# Substitutions in a nanobody against elongation factor Ts

What stands out on this target surface? An arginine on a strand, positively charged, beside a mostly nonpolar patch. The target is elongation factor Ts from the Patescibacteria group, a protein that helps recharge elongation factor Tu during translation. The sequence shown may be one domain of it.

Target sequence: MTGRVYAYVHNGGQVGAMIAVMSETDFAAKSAEFEVLCKELCLQIASMNPKNIKALLKQAYIRDPKKTIAELIQEYSARFKEKIVVRALERFAVK

That arginine is Arg91. Around it lie Val15 and Ala93 on strands, Ala46, Ser47 and Met48 on helices, and loop residues including His10, Gln14, Ile62, Pro65 and Lys95.

The binder is a nanobody, a single antibody domain that makes contact mostly through three loops, CDR1 to CDR3. Its residues are numbered sequentially along the chain, not by an antibody scheme.

Starting design: EVQLVESGGGVVQPGGSLRLSCVASRIIVSKHSMAWYRQTPGNQRDWLATIGRDGFIFYADSVKGRFTVSRDNAKNTVYLQMNSLRPEDTALYYCRDLNNMYWGQGTLVTVSS

The predicted pose of the binder on its target:
Amino acid sequence: MTGRVYAYVHNGGQVGAMIAVMSETDFAAKSAEFEVLCKELCLQIASMNPKNIKALLKQAYIRDPKKTIAELIQEYSARFKEKIVVRALERFAVK
Amino acid sequence: EVQLVESGGGVVQPGGSLRLSCVASRIIVSKHSMAWYRQTPGNQRDWLATIGRDGFIFYADSVKGRFTVSRDNAKNTVYLQMNSLRPEDTALYYCRDLNNMYWGQGTLVTVSS
Repeated sequence: MTGRVYAYVHNGGQVGAMIAVMSETDFAAKSAEFEVLCKELCLQIASMNPKNIKALLKQAYIRDPKKTIAELIQEYSARFKEKIVVRALERFAVK
Repeated sequence: EVQLVESGGGVVQPGGSLRLSCVASRIIVSKHSMAWYRQTPGNQRDWLATIGRDGFIFYADSVKGRFTVSRDNAKNTVYLQMNSLRPEDTALYYCRDLNNMYWGQGTLVTVSS
């Protein structure tokens, strides 16, 4: 298993998120499409402050609320034909 | 039981401004993440902006710099200030409570000369 870490700090530096997302290959992990997924997950985390990974996965995706975050990840997994798993997340806020 | 009522839509010339309001009942808007969406016929609703329960504000790239979201806790109201309006901003605008998945009925904005 491989993957990548992605971090997002919102304008003004007052809220941000970091995520570790796993894939089976470096091809997937290094792709532009994988980076888009990581960025969208970080924006979701920063916006909605999920308690943990299970809570994140159950949230409606802000950009397309007809699907959950779990379903979004499954769409990417199907596209790459690889398992994609969120390993860890952290959110930081000054308030 | 939760109701979100949008208002402030209307007809405006390109380059003009409008302020939309979303008045909530049966929830306290400062305890919820609230968002604005818009929809044109035949398309899905597009996310525009979110004001989180902790007060952080996020914008879609298409409206950043032109639209400003805010709230007035005393009036239990969320606002969308729309400046520099363009014909492509013509849409039905919706307020949403992201914590409870409730939608308002929408308010129509038409940008035309």

In the starting model, the binder's Asp54 forms a salt bridge with Arg91, while Phe56 and Phe58 cover the nonpolar patch next to it. Every structure and every verdict here is computed; no laboratory affinity measurement backs any of them.

Each trial changes the parent, the best design so far. A substitution is carried forward only if the prediction puts it ahead.

## Trial 1: Asp54 to Gln

What if Asp54, in CDR2, becomes Gln, similar in size but uncharged?

Result: The variant is expected to be a much weaker binder, and the parent stays. Asp54 makes a salt bridge with the target's Arg91. With Gln54 the model no longer settles on a reliable placement, so no new contacts can be read. A likely reason is that a neutral side chain cannot pair with the arginine's charge.

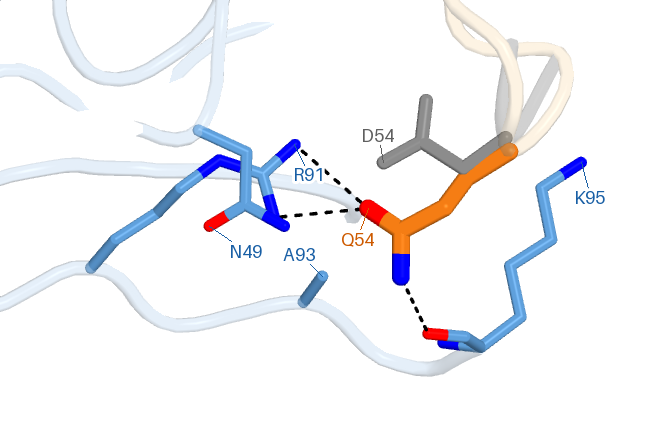
Asp54 to Gln, with target residues Asn49, Arg91, Ala93 and Lys95; the old side chain is gray, the new one orange and the target blue. In every panel, a dashed line is a polar contact in that particular model; only those that persist from model to model count as bonds in the text.

## Trial 2: Phe56 to Tyr

Does it matter if Phe56, also in CDR2, gains a hydroxyl by becoming Tyr?

Result: The substitution is predicted to be harmless, with no real change, and the parent stays. Phe56 packs against the target's Gln14, Val15, Ala93 and Lys95. Tyr56 keeps all of that and adds side-chain hydrogen bonds to the backbone of Gln14, Val94 and Lys95. The contacts do not explain why these additions bring no predicted gain.

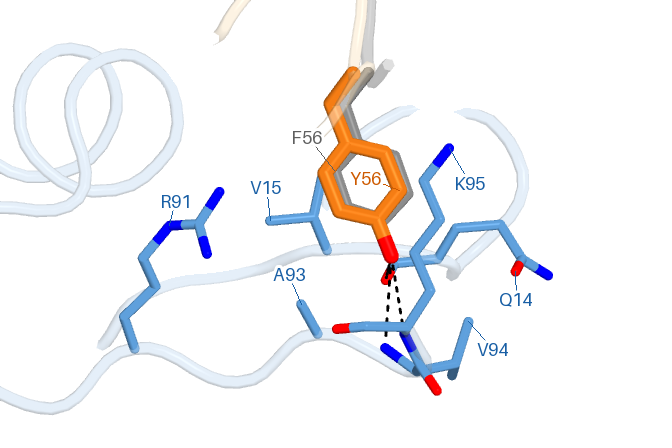
Phe56 to Tyr, with target residues Gln14, Val15, Arg91, Ala93, Val94 and Lys95.

## Trial 3: Asp54 to Gly

Can position 54 do without a side chain altogether, with Gly in place of Asp?

Result: This variant comes out far behind in the prediction, so the parent is unchanged. The salt bridge to the target's Arg91 has nothing to replace it, and the modelled complex loses its dependable arrangement. The missing negative charge probably accounts for much of this, though glycine's extra flexibility could contribute.

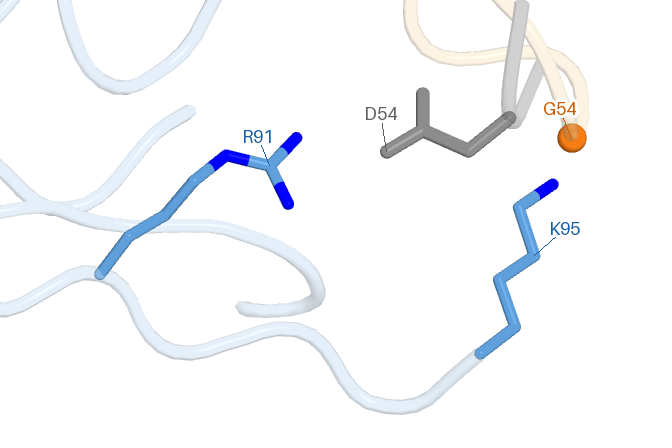
Asp54 to Gly, laid onto the earlier design's pose, with target residues Arg91 and Lys95.

## Trial 4: Phe56 to Ile

Will a branched aliphatic side chain serve at position 56 as well as an aromatic one?

Result: Ile56 is predicted to be very harmful, and the parent stays. Phe56 lies against the target's Gln14, Val15, Ala93 and Lys95; with Ile56, the prediction gives no trustworthy pose to compare. Isoleucine is nonpolar too, so the likely shortfall is its smaller, non-aromatic shape.

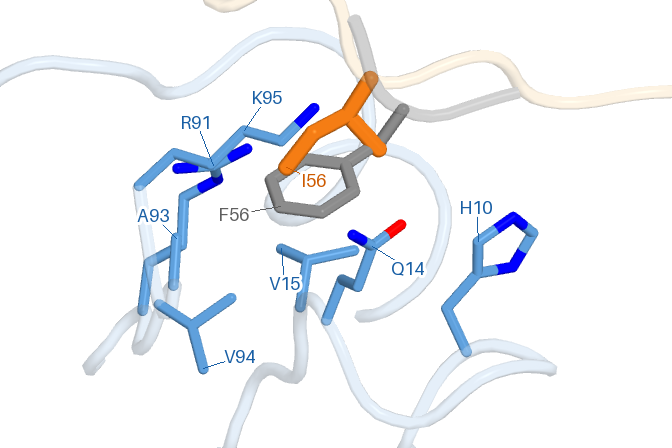
Phe56 to Ile, with target residues His10, Gln14, Val15, Arg91, Ala93, Val94 and Lys95.

## Trial 5: Ser33 to Leu

Does Ser33, in CDR1, have room to become the larger, greasier Leu?

Result: The variant is expected to be a far weaker binder; the parent is kept. Ser33 sits against the target's Met48. Leucine might seem a natural partner for methionine, yet the model finds no reliable way to dock this variant. The added bulk may simply be too much for the space.

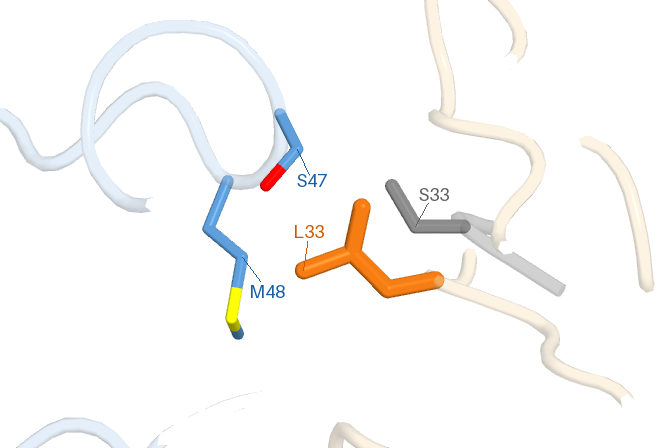
Ser33 to Leu, with target residues Ser47 and Met48.

## Trial 6: Asp54 to Ala

And if Asp54 is trimmed to Ala, a small side chain without charge?

Result: It falls far behind in the prediction, and the parent remains. The salt bridge to the target's Arg91 cannot form, and once more the binder's placement becomes uncertain. Alanine lacks glycine's added flexibility, so the loss of charge looks the likelier common cause.

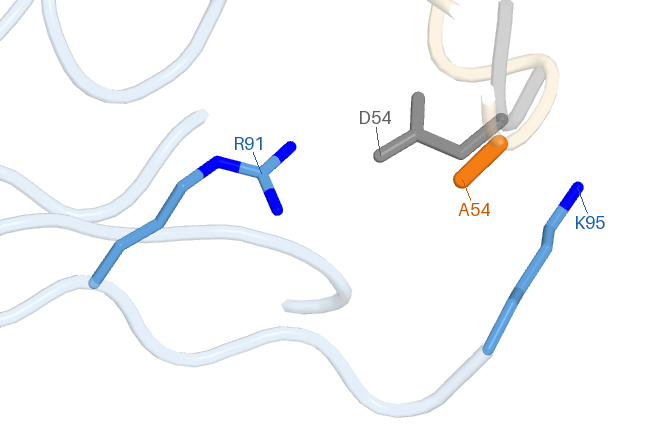
Asp54 to Ala, with target residues Arg91 and Lys95.

## Trial 7: Phe58 to Leu

Can Leu stand in for Phe58, the other CDR2 aromatic?

Result: The substitution is predicted to be harmful, plainly though not drastically, so the parent stays. Phe58 packs on the target's His10, Val15, Ala46 and Ser47. Leu58 keeps His10, picks up Leu43 and loses the rest. Nearby, Phe56 trades Gln14 and Ala93 for His10 and Ala46, and Ser33 swaps its packing on Met48 for a hydrogen bond to the backbone of Ser47. Leucine's smaller, non-aromatic side chain probably fills this patch less well.

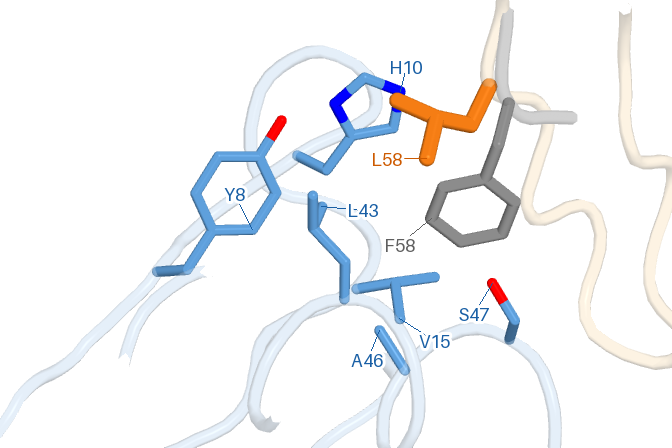
Phe58 to Leu, with target residues Tyr8, His10, Val15, Leu43, Ala46 and Ser47.

## Trial 8: Ser33 to Ala

What follows if Ser33 loses only its hydroxyl and becomes Ala?

Result: This variant comes out ahead in the prediction and becomes the new parent. Ala33 still packs on the target's Met48, just as Ser33 does. Serine's hydroxyl makes no hydrogen bond to the target in the parent, so a small nonpolar side chain may suit the methionine better.

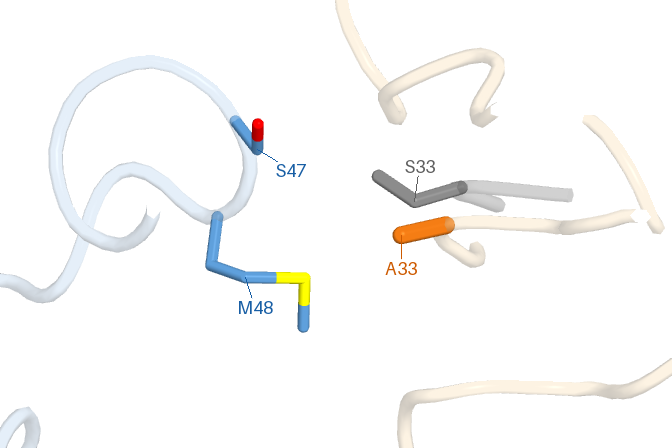
Ser33 to Ala, with target residues Ser47 and Met48.

## Trial 9: Phe56 to Tyr

With Ala33 in place, how does Tyr fare at position 56?

Result: It is predicted to be harmless but no improvement, and the parent with Phe56 stays. Tyr56 again holds the packing on the target's Gln14, Val15, Ala93 and Lys95, and again adds hydrogen bonds to the backbone of Gln14, Val94 and Lys95. Why these count for so little remains unexplained by the contacts.

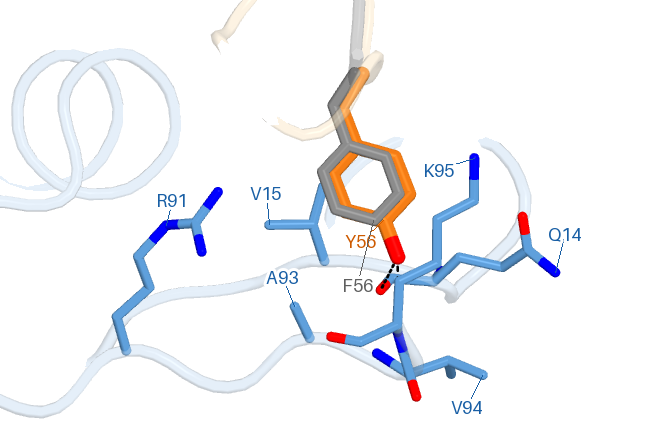
Phe56 to Tyr in the parent carrying Ala33, with target residues Gln14, Val15, Arg91, Ala93, Val94 and Lys95.

## Trial 10: Asp54 to Gly

Is Gly any more acceptable at position 54 in this parent?

Result: The variant is expected to be a much weaker binder, and the parent is retained. Here Asp54 has two links to the target: its salt bridge with Arg91 and a hydrogen bond from its own backbone to Lys95. With Gly54 the pose is no longer dependable. Losing the charge is again the simplest explanation.

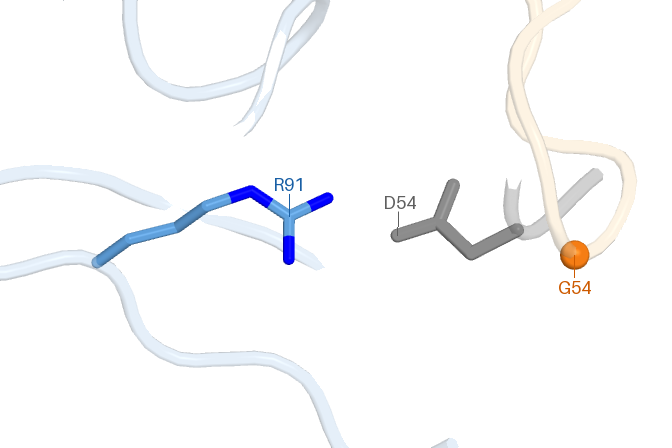
Asp54 to Gly in the parent carrying Ala33, with target residue Arg91.

## Trial 11: Gly52 to Ala and Ile57 to Asp

What do two CDR2 substitutions do together, one adding a methyl group and the other replacing a nonpolar side chain with an acid?

Result: The pair is expected to be a stronger binder, and both substitutions enter the new parent. Gly52 lies only at the edge of the target's Ser47; Ala52 lightly meets Ser47 and Arg91. Residue 57 keeps its backbone hydrogen bond to His10, whether Ile or Asp. Contacts this similar do not explain the gain, and nothing here separates the two contributions.

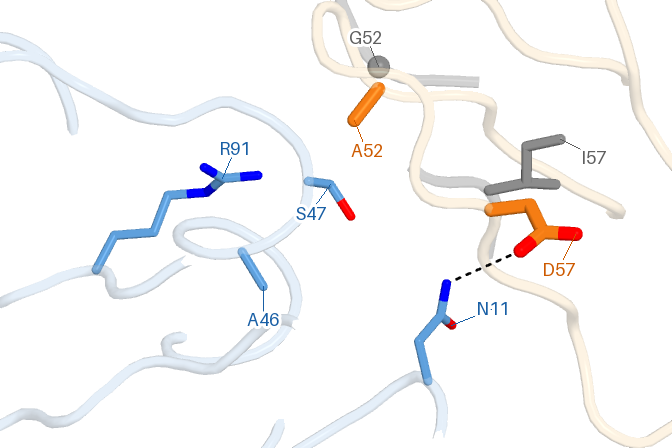
Ile57 to Asp and Gly52 to Ala, with target residues Asn11, Ala46, Ser47 and Arg91.

## Trial 12: Phe56 to Ile

Does the updated CDR2 tolerate Ile at position 56?

Result: Ile56 is predicted to be harmful, a plain setback, and the parent stays. This time the pose can be read. Ile56 still packs on the target's Gln14 and Val15 but gives up Ala93 and Lys95, and the neighbouring Asp54 loses its backbone hydrogen bond to Lys95. The smaller, non-aromatic side chain probably covers too little of the surface.

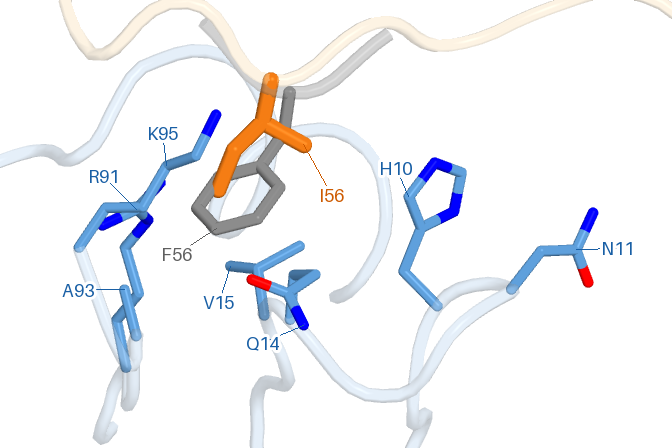
Phe56 to Ile in the updated parent, with target residues His10, Asn11, Gln14, Val15, Arg91, Ala93 and Lys95.

## Trial 13: Phe56 to Tyr

And Tyr at position 56, in the same updated parent?

Result: The prediction calls it level with the parent, which is kept. Tyr56 retains the packing of Phe56, adds contact with the target's Asn11, and hydrogen-bonds to the backbone of Gln14, Val94 and Lys95. The aromatic ring is common to both residues, which may be why they perform alike.

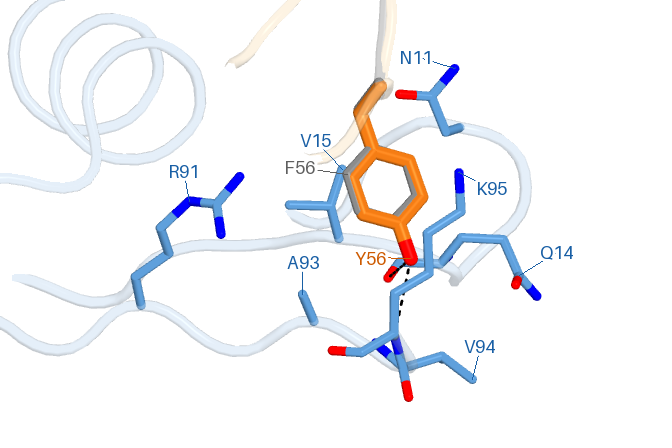
Phe56 to Tyr in the updated parent, with target residues Asn11, Gln14, Val15, Arg91, Ala93, Val94 and Lys95.

## Trial 14: Asp54 to Ala

Could the updated CDR2 make up for an Ala at position 54?

Result: It comes out far behind in the prediction, so the parent stands. Asp54 pairs with the target's Arg91 and also reaches Lys95 through its backbone; Ala54 leaves no pose worth trusting. The nearby Asp57 evidently does not compensate, probably because the charge is needed at position 54 itself.

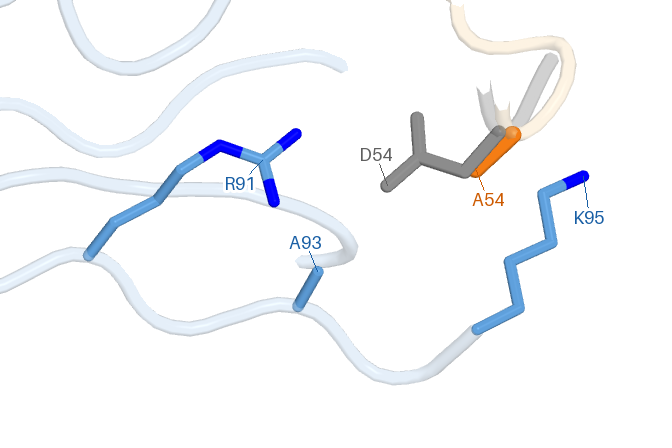
Asp54 to Ala in the updated parent, with target residues Arg91, Ala93 and Lys95.

## Trial 15: Phe58 to Met and Leu98 to Ile

What if Phe58 becomes the flexible Met while Leu98, in CDR3, becomes its isomer Ile?

Result: Together they are predicted to be very harmful, and the parent is unchanged. In this parent Phe58 packs on the target's His10, Ala46 and Ser47, and Leu98 on Met48 and Ile62. The double variant has no reliable pose. Loss of the aromatic ring may contribute, but the two effects cannot be told apart.

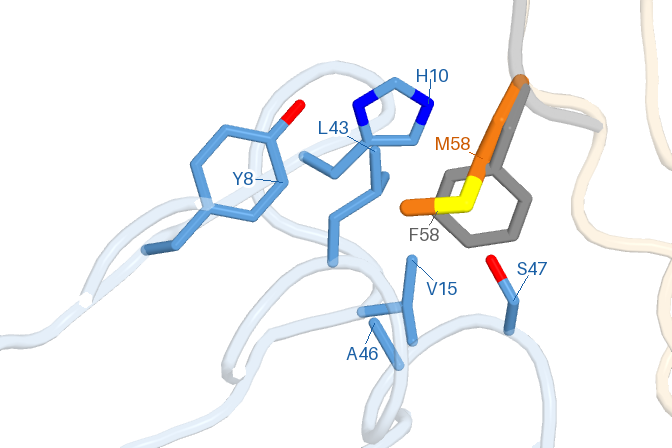
Phe58 to Met, laid onto the earlier design's pose, with target residues Tyr8, His10, Val15, Leu43, Ala46 and Ser47.

## Trial 16: Met101 to Gly

Does CDR3 need the long side chain of Met101, or will Gly do?

Result: The glycine variant is expected to be a stronger binder and becomes the new parent. Met101 packs on the target's Ala60, whereas Gly101 has no lasting contact with the target. The contacts do not explain a gain that comes with losing one; they suggest only that this one is dispensable.

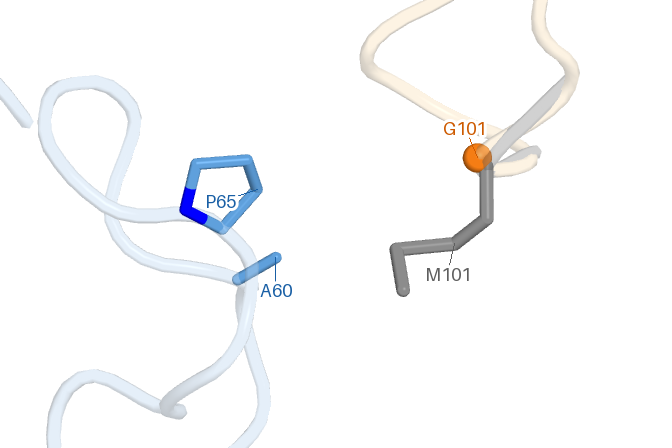
Met101 to Gly, with target residues Ala60 and Pro65.

## Trial 17: Leu98 to Arg

Can a long, positively charged Arg replace the nonpolar Leu98?

Result: It is predicted to be neutral, about even with the parent, which stays. Arg98 keeps the packing on the target's Met48 and Ile62 and adds a hydrogen bond to Ser47, while the binder's Trp47 gains contact with Leu43. A possible reason is that the new polar contact is offset by the cost of placing a charge in nonpolar surroundings.

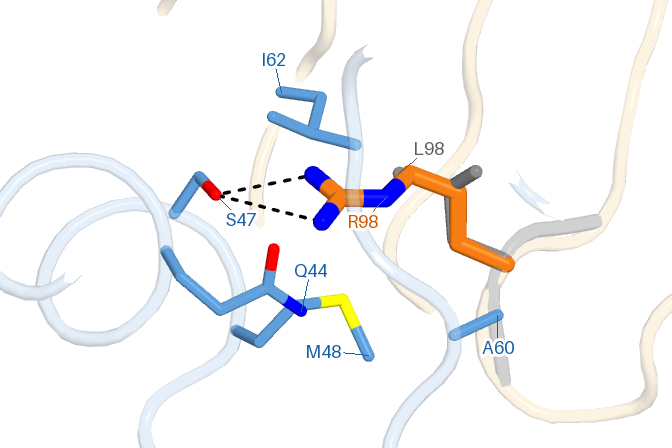
Leu98 to Arg, with target residues Gln44, Ser47, Met48, Ala60 and Ile62.

## The best design

Which design leads at the end? It is the parent left after Met101 to Gly, which also carries Ser33 to Ala, Gly52 to Ala and Ile57 to Asp. It is predicted to be a far stronger binder than the starting design, with a confidently modelled interface.

Final design: EVQLVESGGGVVQPGGSLRLSCVASRIIVSKHAMAWYRQTPGNQRDWLATIARDGFDFYADSVKGRFTVSRDNAKNTVYLQMNSLRPEDTALYYCRDLNNGYWGQGTLVTVSS

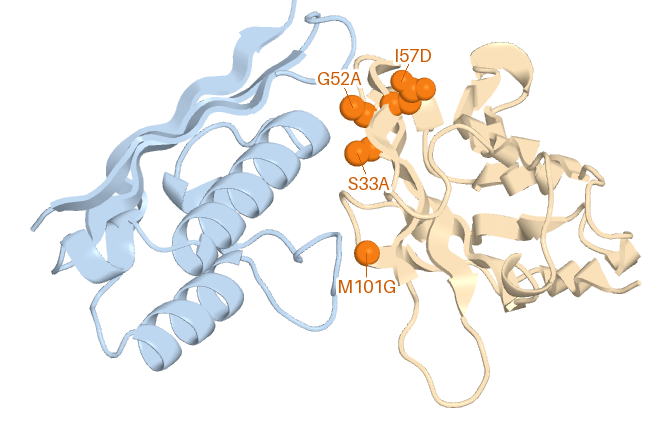
The whole final complex, with the target pale blue, the binder pale orange and the side chains that differ from the start as orange spheres.

## What this target wants from a binder

Which positions carry the interface? Asp54 is the clearest. The predictions favor keeping its negative charge opposite the target's Arg91; Gln, Gly and Ala all fall far behind.

Position 56 favors an aromatic side chain over Gln14, Val15, Ala93 and Lys95. Phe and Tyr are about equal, and Ile is worse in both parents tried. Position 58 also appears to favor Phe, near His10, Ala46 and Ser47. Leu is worse there, while the evidence against Met is clouded by its partner substitution.

Position 33 wants something small against Met48: Ala is preferred to Ser, and Leu is best avoided. At position 98, Leu and Arg do equally well beside Met48 and Ile62; Ile was tried only alongside another change, so its own effect is open.

Ala52 and Asp57 are favored as a pair, with their separate shares unknown. At position 101, Gly is favored over Met, so a contact is not automatically worth keeping.

Tyr37, Trp47, Arg96 and Trp103 also touch the target, around Ile62, Arg63 and Pro65, but they were never varied. Keeping them is the cautious choice, not a tested lesson.